# Mutating a nanobody against a Veillonella ASCH domain-containing protein

Target, an ASCH domain-containing protein from Veillonella: MRALALWPIYATAVAVGDKKIEYRTWKTPYRGDILICATAKNQGKDLPRSMAICIVELYDIKPNKREAGLYDWHLRNVRLIEPFETKCKLNLYNLDCEPKIVDIHDADDIADYWESLGIIDLSDYREE

Starting nanobody, numbered sequentially rather than by an antibody scheme: DVQLVESGGGLVHPGGSLRLSCAASGRTISKYDMGWFRQAPGKDREFVAAISAKDGSTYYADSVQGRFTISRDNDKNSVYLQMNSLKPEDTAVYYCAAKWPYRLGLDPDIFKYWGRGTQVTVSS

Predicted complex (target, then binder):
């Protein structure tokens, strides 16, 4: 399966449906599903890291209107997966995996799901 | 749940200043992205300002850039909007709102918790 590594905050934004465009300085003829992997970068305990977390469809790549040499990768059809640990690689790479789709679409339910698995810690948001 | 209560609205002449406060209760807001929105009669709710929980970065609508300042006081569990050089076009109900930091963007639909609003009227 094709995979793309994003920093935890951006990978999470894709998973919850907030991020619909990824910016890259390179393009590919590939169109189809991409496994989104959160890198190991520590951006807080409320974000998954070193994990594959969702599948998204890359359906178009267009030159960025504001910056020459930059490309807008257009994303749609996000599907949450049962997350699994993985080491991220550069660029668009192949990962041998059979991800299991999880039928959760609401961002708050996704966060609750990840917390229930122990991959994120939301205790700071739940304190009285 | 987080409860948000705005205060500090009122009537002011053009060119005047107001400071809005948003007091939070139920939970600490230090971990939430906080924002201010406004709604004039007959219009959609629009983004005014936001402050990031993760790094304190601030964001402003073009119409208020340079005139309004959002700030946060975690010790008082409060967010503020300093409004300077007020114009009649700033007349609206102003709402305080909170969202998870991983929800990117400033669309009202991604904000989870909302206050009831405070009226600001700028009139000569």
């Amino acid at each position: 399966m094709r995979a793309l590594a994003l920093w935890p905050i951006y990978a999470t934004a894709v998973a919850v449906g907030d991020k619909k465009i990824e910016y890259r300085t390179w393009k590919t003829p590939y169109r189809g599903d991409i496994l989104i992997c959160a890198t190991a970068k520590n951006q807080g305990k409320d974000l998954p890291r070193s994990m594959a977390i969702c599948i998204v469809e890359l359906y178009d790549i267009k030159p960025n209107k504001r910056e020459a040499g930059l490309y807008d990768w257009h994303l749609r059809n996000v599907r949450l997966i049962e997350p699994f640990e993985t080491k991220c690689k550069l660029n668009l790479y192949n990962l041998d995996c059979e991800p299991k789709i999880v039928d959760i679409h609401d961002a708050d339910d996704i966060a609750d799901y990840w917390e229930s698995l122990g991959i994120i810690d939301l205790s700071d948001y739940r304190e009285e | 749940d987080v409860q948000l209560v705005e205060s500090g609205g009122g009537l002011v002449h053009p060119g005047g200043s107001l400071r809005l406060s948003c007091a939070a209760s139920g939970r600490t807001i230090s971990k939430y992205d906080m924002g201010w929105f406004r709604q004039a009669p007959g219009k959609d709710r629009e983004f005014v300002a936001a402050i990031s929980a993760k790094d304190g970065s601030t964001y402003y609508a073009d119409s208020v850039q340079g005139r309004f300042t959002i700030s946060r006081d975690n010790d008082k569990n409060s967010v503020y909007l300093q409004m300077n050089s007020l114009k009649p076009e700033d007349t609206a109900v102003y709402y305080c709102a909170a969202k998870w930091p991983y929800r990117l963007g400033l669309d009202p639909d991604i904000f989870k918790y909302w206050g009831r609003g405070t009226q600001v009227t700028v009139s000569s």

All structures and binding outcomes described here are computed predictions, not measurements.

## 1. Tyr102Trp

Tyr102 sits in the nanobody's CDR3 and has no assignable contacts, because the starting design cannot be placed reliably on the target. The variant scores far above the start and becomes the parent sequence. Trp102 rests against target Asp46, Leu47, Ala107 and Ala111, so its broad indole ring probably anchors the binder by spanning a target loop and helix.

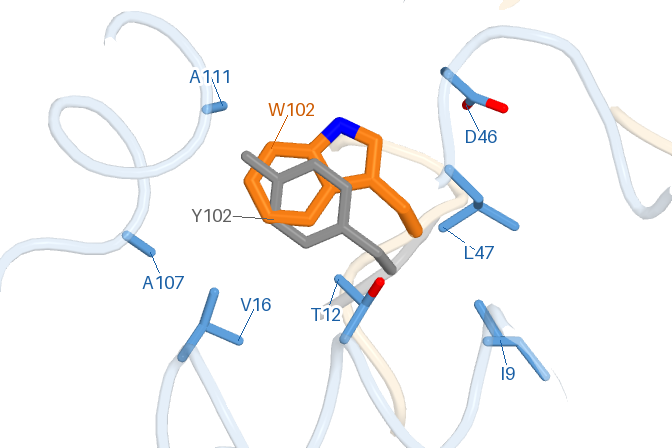
Tyr102Trp, with the old side chain in gray, the new one in orange and target residues, including Asp46, Leu47, Ala107 and Ala111, in blue. Dashes in these pictures mark polar contacts in a single prediction; the discussion ignores those that don't recur across predictions.

## 2. Gly26Pro and Arg27Lys

In CDR1, Gly26 has no persistent target contact, while Arg27 hydrogen-bonds to the backbone of target Tyr125 and lies against target Arg126. The pair ranks about level with the parent sequence and is not kept. Lys27 preserves the hydrogen bond and leans on target Glu127, and Pro26 finds no partner, which suggests a near-equivalent exchange.

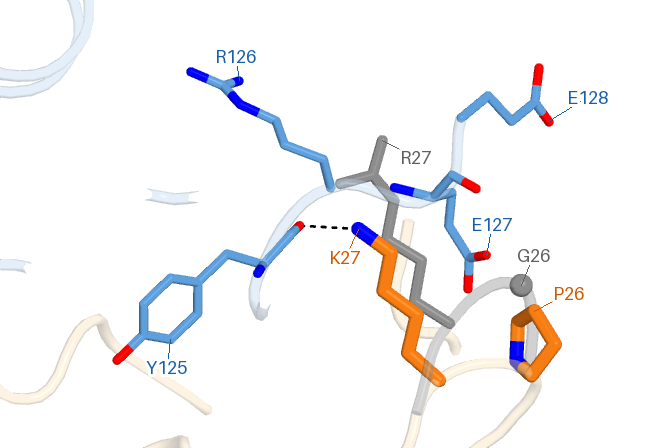
Gly26Pro and Arg27Lys with target Tyr125, Arg126, Glu127 and Glu128.

## 3. Arg103Gln

Arg103 in CDR3 forms a salt bridge with target Asp18 and sits against both that residue and target Ala107. By the score, glutamine is far inferior, and arginine stays. The variant has no dependable binding position. A shorter, neutral side chain cannot pair with the aspartate's charge, a pairing that may help locate the whole loop.

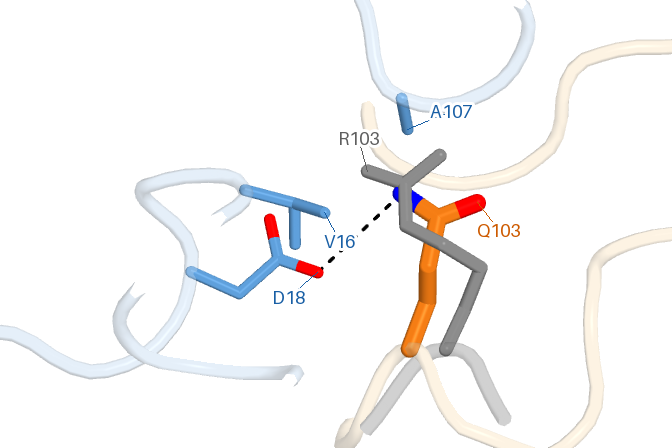
Arg103Gln with target Val16, Asp18 and Ala107.

## 4. Tyr32Arg

Tyr32 in CDR1 lies against target Tyr125 and hydrogen-bonds to its backbone. This variant ranks worse and is dropped. Arg32 still reaches the target tyrosine but lacks the hydrogen bond, and binder Trp102 loses contact with target Asp46. A flexible, charged chain probably supports the tyrosine less well than a ring does.

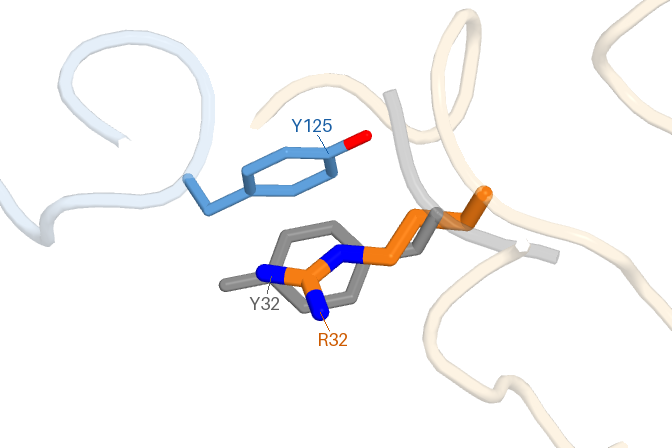
Tyr32Arg with target Tyr125.

## 5. Lys31Ile

Lys31 in CDR1 contacts target Asp124 and Tyr125, making a salt bridge with the aspartate. Isoleucine scores below the parent sequence, so lysine remains. Ile31 touches only target Tyr125, binder Tyr32 and Pro101 come away from that tyrosine, and binder Trp102 leaves target Asp46. The charge pair may therefore help hold other contacts in place.

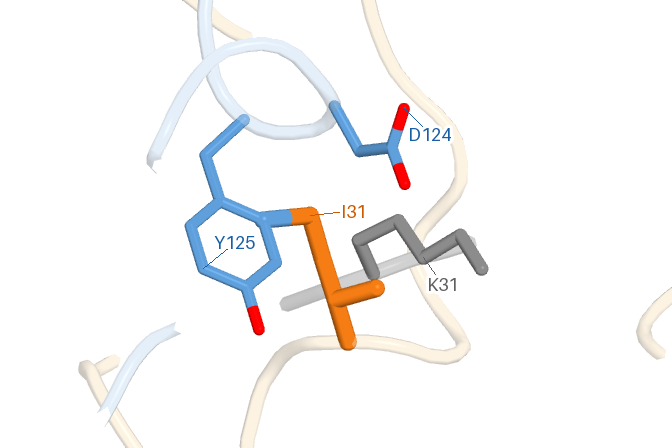
Lys31Ile with target Asp124 and Tyr125.

## 6. Arg27Ser

Binder Arg27 still bonds to the backbone of target Tyr125 and rests on target Arg126. The serine variant ranks better and is the new parent sequence. Ser27 only grazes target Glu127, while binder Arg103 loses its packing against target Asp18 and binder Leu104 loses its backbone hydrogen bond there. These contacts do not explain the gain.

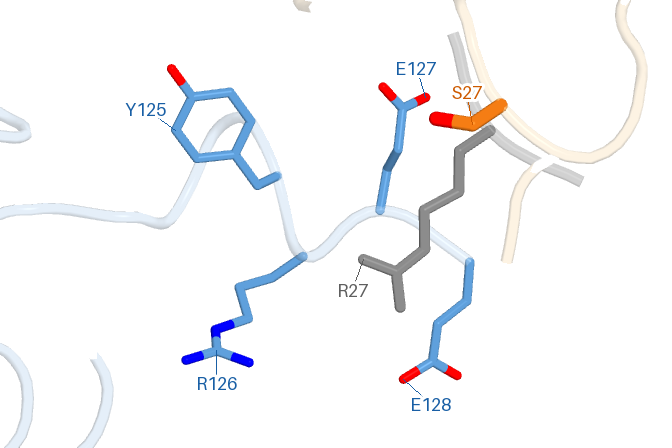
Arg27Ser with target Tyr125, Arg126, Glu127 and Glu128.

## 7. Trp100Met and Arg103Phe

In CDR3, Trp100 hydrogen-bonds to target Asp108 and leans on target Tyr125, while Arg103 pairs with target Asp18. Together the mutations score far below the parent sequence and are discarded. No reliable placement emerges. Losing the arginine's charge is a plausible cause, as in variant 3, but the effect of methionine cannot be separated from it.

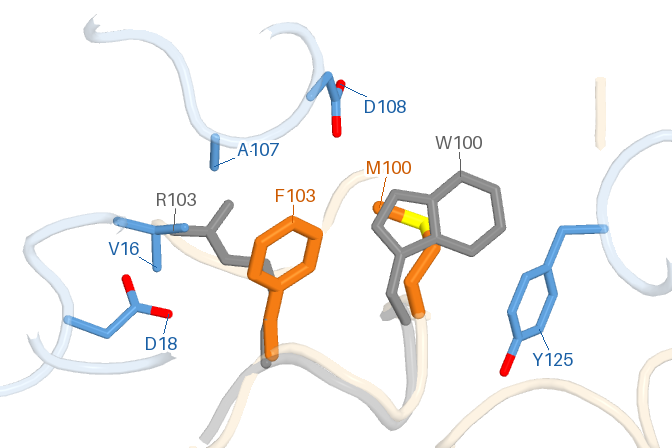
Trp100Met and Arg103Phe, laid onto the earlier design's pose, with target Val16, Asp18, Ala107, Asp108 and Tyr125.

## 8. Trp102Phe

Binder Trp102 covers target Asp46, Leu47, Ala107 and Ala111. With phenylalanine the design ranks far worse, and tryptophan stays. Phe102 meets only target Thr12 and Ala111. Binder Trp100 also loses its hydrogen bond to target Asp108, although binder Leu104 regains its bond to target Asp18. The smaller ring seems unable to reach the target loop at Asp46 and Leu47.

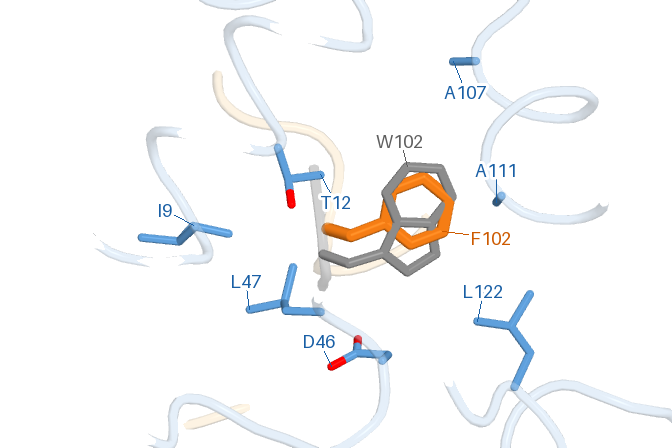
Trp102Phe with target residues including Thr12, Asp46, Leu47, Ala107 and Ala111.

## 9. Trp100Arg

Binder Trp100 offers a hydrogen bond to target Asp108 and a ring surface to target Tyr125. The arginine variant is far inferior by the score and is set aside. Arg100 merely brushes target Asp108, Ala111 and Leu122, and new CDR3 contacts with target Thr12 and Asp18 do not compensate. Despite the nearby aspartate, aromatic packing appears to matter more here than positive charge.

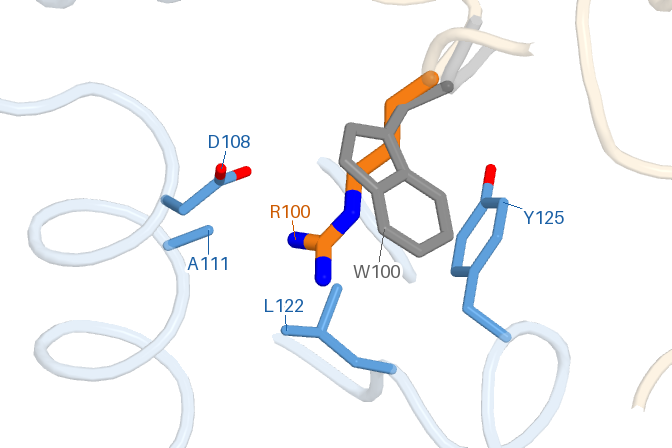
Trp100Arg with target Asp108, Ala111, Leu122 and Tyr125.

## 10. Tyr32Trp

In the current parent sequence, Tyr32 no longer makes a consistent target contact. Tryptophan scores above it and is carried forward. Trp32 settles against target Tyr125, and binder Ser27 gains a hydrogen bond to that residue's backbone. Binder Trp100 and Trp102 pick up target Leu122 and Thr12, respectively, though the salt bridge from CDR2 Lys54 to target Asp46 disappears. The larger ring may steady the target's C-terminal segment against the binder.

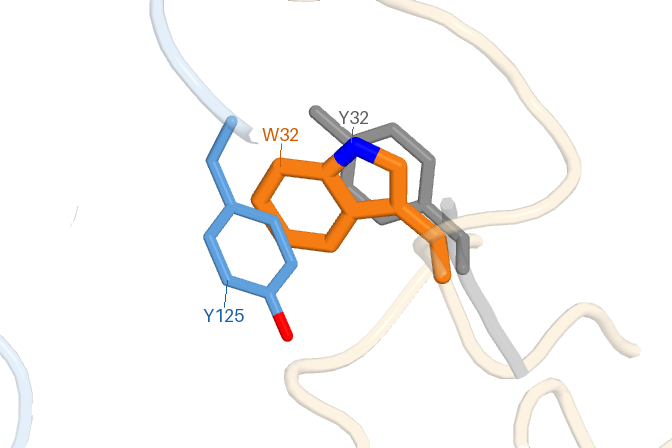
Tyr32Trp with target Tyr125.

## 11. Leu104Met

Leu104 in CDR3 sits on target Tyr10 and Ala13, with its backbone hydrogen-bonded to target Asp18. The ranking is essentially unchanged, and the parent sequence stands. Met104 keeps those interactions and adds packing against target Asp18 and Lys19. Either hydrophobic chain seems adequate for this helical patch, and the extra contacts bring no clear benefit.

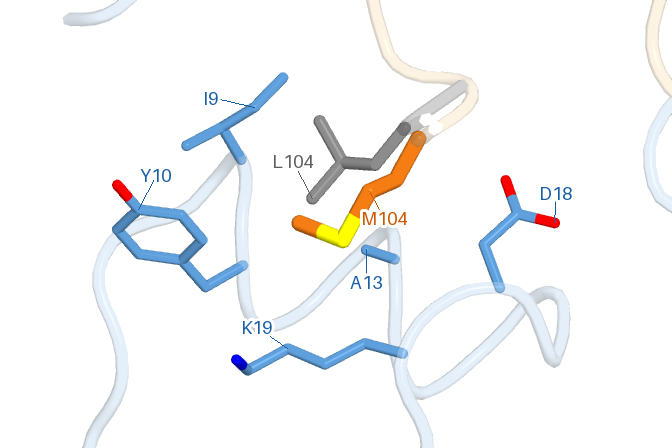
Leu104Met with target Ile9, Tyr10, Ala13, Asp18 and Lys19.

## 12. Trp32Tyr and Ile110Val

Binder Trp32 lies against target Tyr125, while Ile110 in CDR3 only skims target Asp18. The combination ranks far worse and is not adopted. Both replacements retain those contacts, but binder Trp100 loses target Leu122 as binder Trp102 gains target Val16. Variant 10 makes the smaller ring at 32 a likely contributor, though valine may share responsibility.

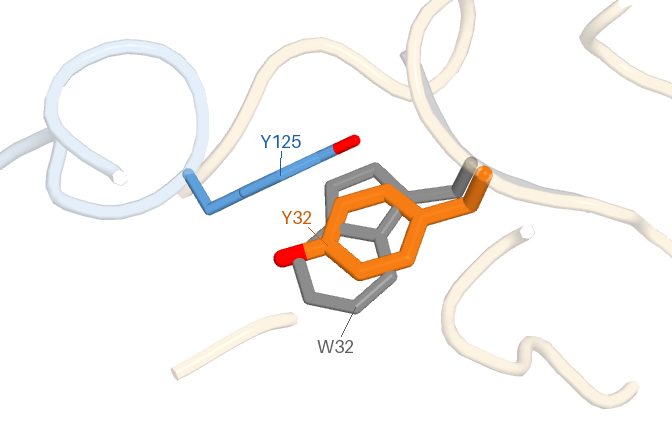
Trp32Tyr with target Tyr125.

## 13. Trp102Tyr

Binder Trp102 now touches target Thr12 as well as Asp46, Leu47, Ala107 and Ala111. Restoring tyrosine scores far below the parent sequence, which is retained. Tyr102 keeps only target Thr12 and Ala111, just as phenylalanine does, again pointing to ring size. Binder Ser27 also loses its bond to target Tyr125, and binder Trp100 separates from target Leu122.

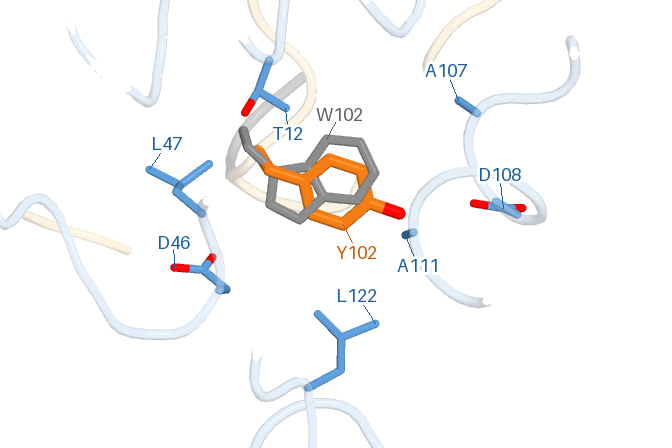
Trp102Tyr with target residues including Thr12, Asp46, Leu47, Ala107 and Ala111.

## 14. Ser27Leu

Binder Ser27 hydrogen-bonds to the backbone of target Tyr125. Leucine is inferior by the score and is not kept. Leu27 has no lasting target contact, and binder Lys31 loses its salt bridge with target Asp124. Serine, arginine and lysine side chains can all donate a hydrogen bond, so leucine's inability to do so is a likely handicap.

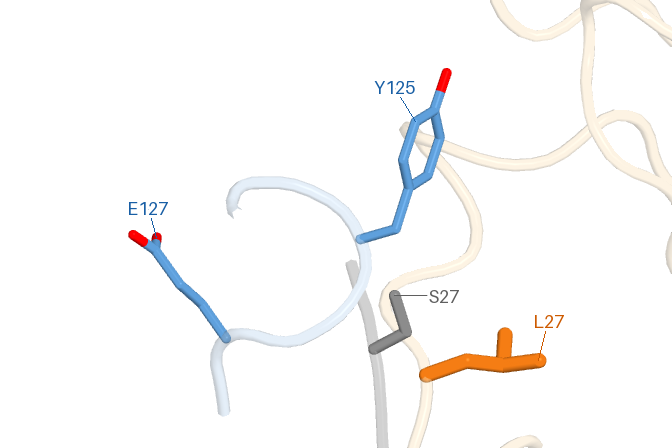
Ser27Leu with target Tyr125 and Glu127.

## 15. Trp102Tyr and Ile110Ala

Binder Trp102 spans target Thr12, Asp46, Leu47, Ala107 and Ala111, whereas binder Ile110 has marginal contact with target Asp18. This variant ranks far worse, leaving the parent sequence in place. Tyr102 contacts target Thr12, Val16 and Ala111 and hydrogen-bonds to the backbone of target Ala107, while Ala110 has no steady partner. Binder Lys54 regains its salt bridge with target Asp46, but binder Ser27 loses its bond to target Tyr125. Tyrosine again misses the target loop and, given variant 13, could account for the drop by itself.

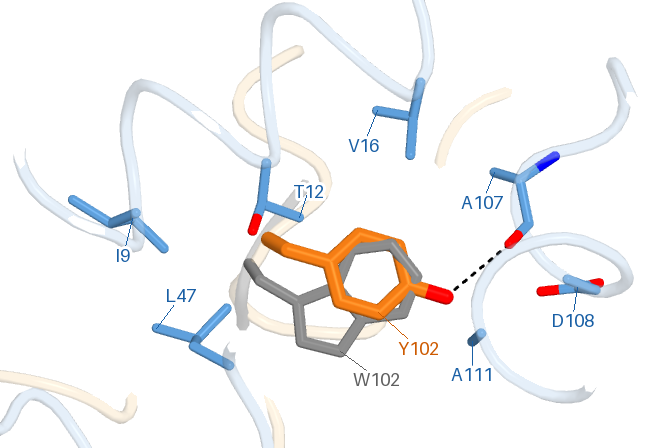
Trp102Tyr with target residues including Thr12, Val16, Leu47, Ala107 and Ala111.

## 16. Trp32His

Binder Trp32 presents its indole to target Tyr125. By the score, histidine is far inferior, so tryptophan remains. His32 hardly reaches the target tyrosine, binder Ser27 loses its hydrogen bond there, and binder Trp100 leaves target Leu122. Both lost contacts first appear with Trp32 in variant 10, suggesting that a large ring supports this whole region.

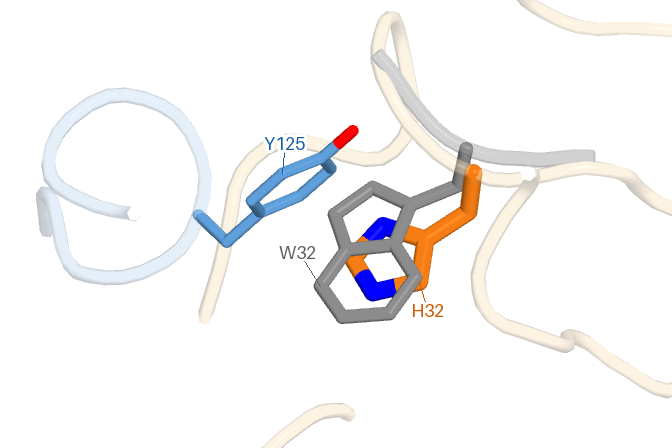
Trp32His with target Tyr125.

## 17. Trp100Tyr and Pro101Gly

Binder Trp100 hydrogen-bonds to target Asp108 and contacts target Leu122 and Tyr125, and its CDR3 neighbor Pro101 also rests on that tyrosine. The variant scores above the parent sequence and replaces it. Tyr100 keeps only the contact with target Tyr125, to which the Gly101 backbone now hydrogen-bonds.

In CDR1, Ser27 and Thr28 gain hydrogen bonds to the backbone of target Glu127, and Thr28 also bonds to that of target Glu128. Binder Lys31, Trp102 and Arg103 give up packing against target Tyr125, Thr12 and Asp18, respectively. Glycine is flexible and has the backbone NH that proline lacks, which, together with the smaller ring, may let the target's tail settle closer. Neither mutation is tested alone, so the credit belongs to the pair.

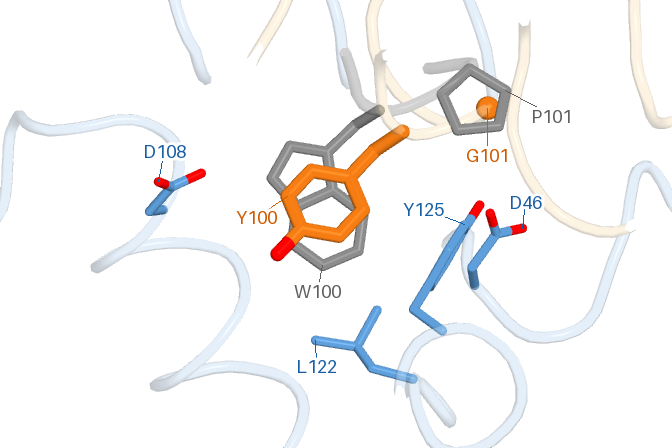
Trp100Tyr and Pro101Gly with target Asp46, Asp108, Leu122 and Tyr125.

## 18. Gly26Arg

Binder Gly26 now makes glancing contact with target Glu128. Arginine ranks about the same and is not carried forward. Arg26 only brushes target Glu127 and Glu128. Binder Arg103 recovers its packing against target Asp18, while binder Thr28 loses its bond to target Glu128. The position seems too peripheral for a complementary charge to help.

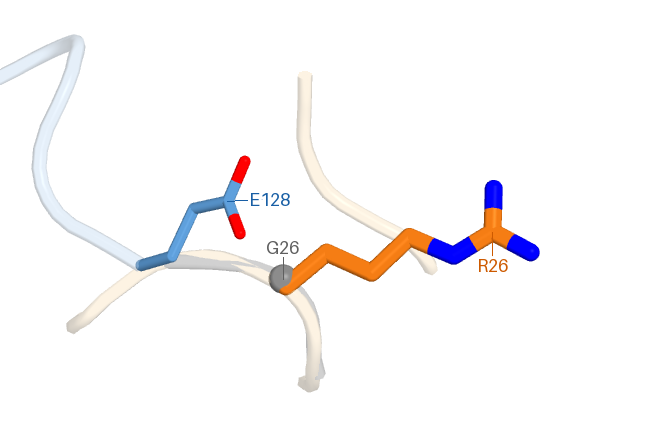
Gly26Arg with target Glu128.

## What the predictions favor

The best design is variant 17, which ranks far better than the start and has a confidently predicted interface. It carries Arg27Ser, Tyr32Trp, Trp100Tyr, Pro101Gly and Tyr102Trp.

Final sequence: DVQLVESGGGLVHPGGSLRLSCAASGSTISKWDMGWFRQAPGKDREFVAAISAKDGSTYYADSVQGRFTISRDNDKNSVYLQMNSLKPEDTAVYYCAAKYGWRLGLDPDIFKYWGRGTQVTVSS

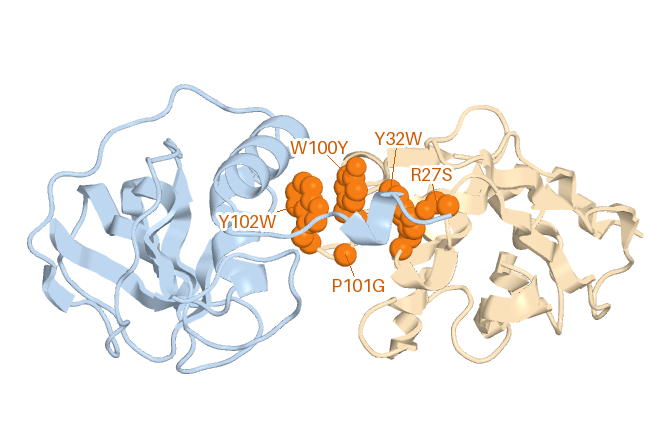
The whole final complex, with the target in pale blue, the binder in pale orange and side chains that differ from the start as orange spheres.

The clearest preference is for tryptophan at binder position 102, bridging the target's Asp46 and Leu47 loop and its Ala107 and Ala111 helix. Beside it, the predictions favor arginine at 103 to pair with target Asp18, and accept leucine or methionine at 104 against target Tyr10 and Ala13.

Around target Tyr125, they favor a binder with tryptophan at 32 and an aromatic ring at 100, best as tyrosine together with glycine at 101. Binder Lys31 complements target Asp124, and the small polar Ser27 and Thr28 bond to the backbone of the target's tail. Binder Lys54 and Lys112 form modelled salt bridges with target Asp46 and Asp108, though no variant tests them.

The predictions argue against smaller rings at binder positions 32 and 102, arginine at 32 or 100, loss of the positive charge at 31 or 103, and leucine at 27.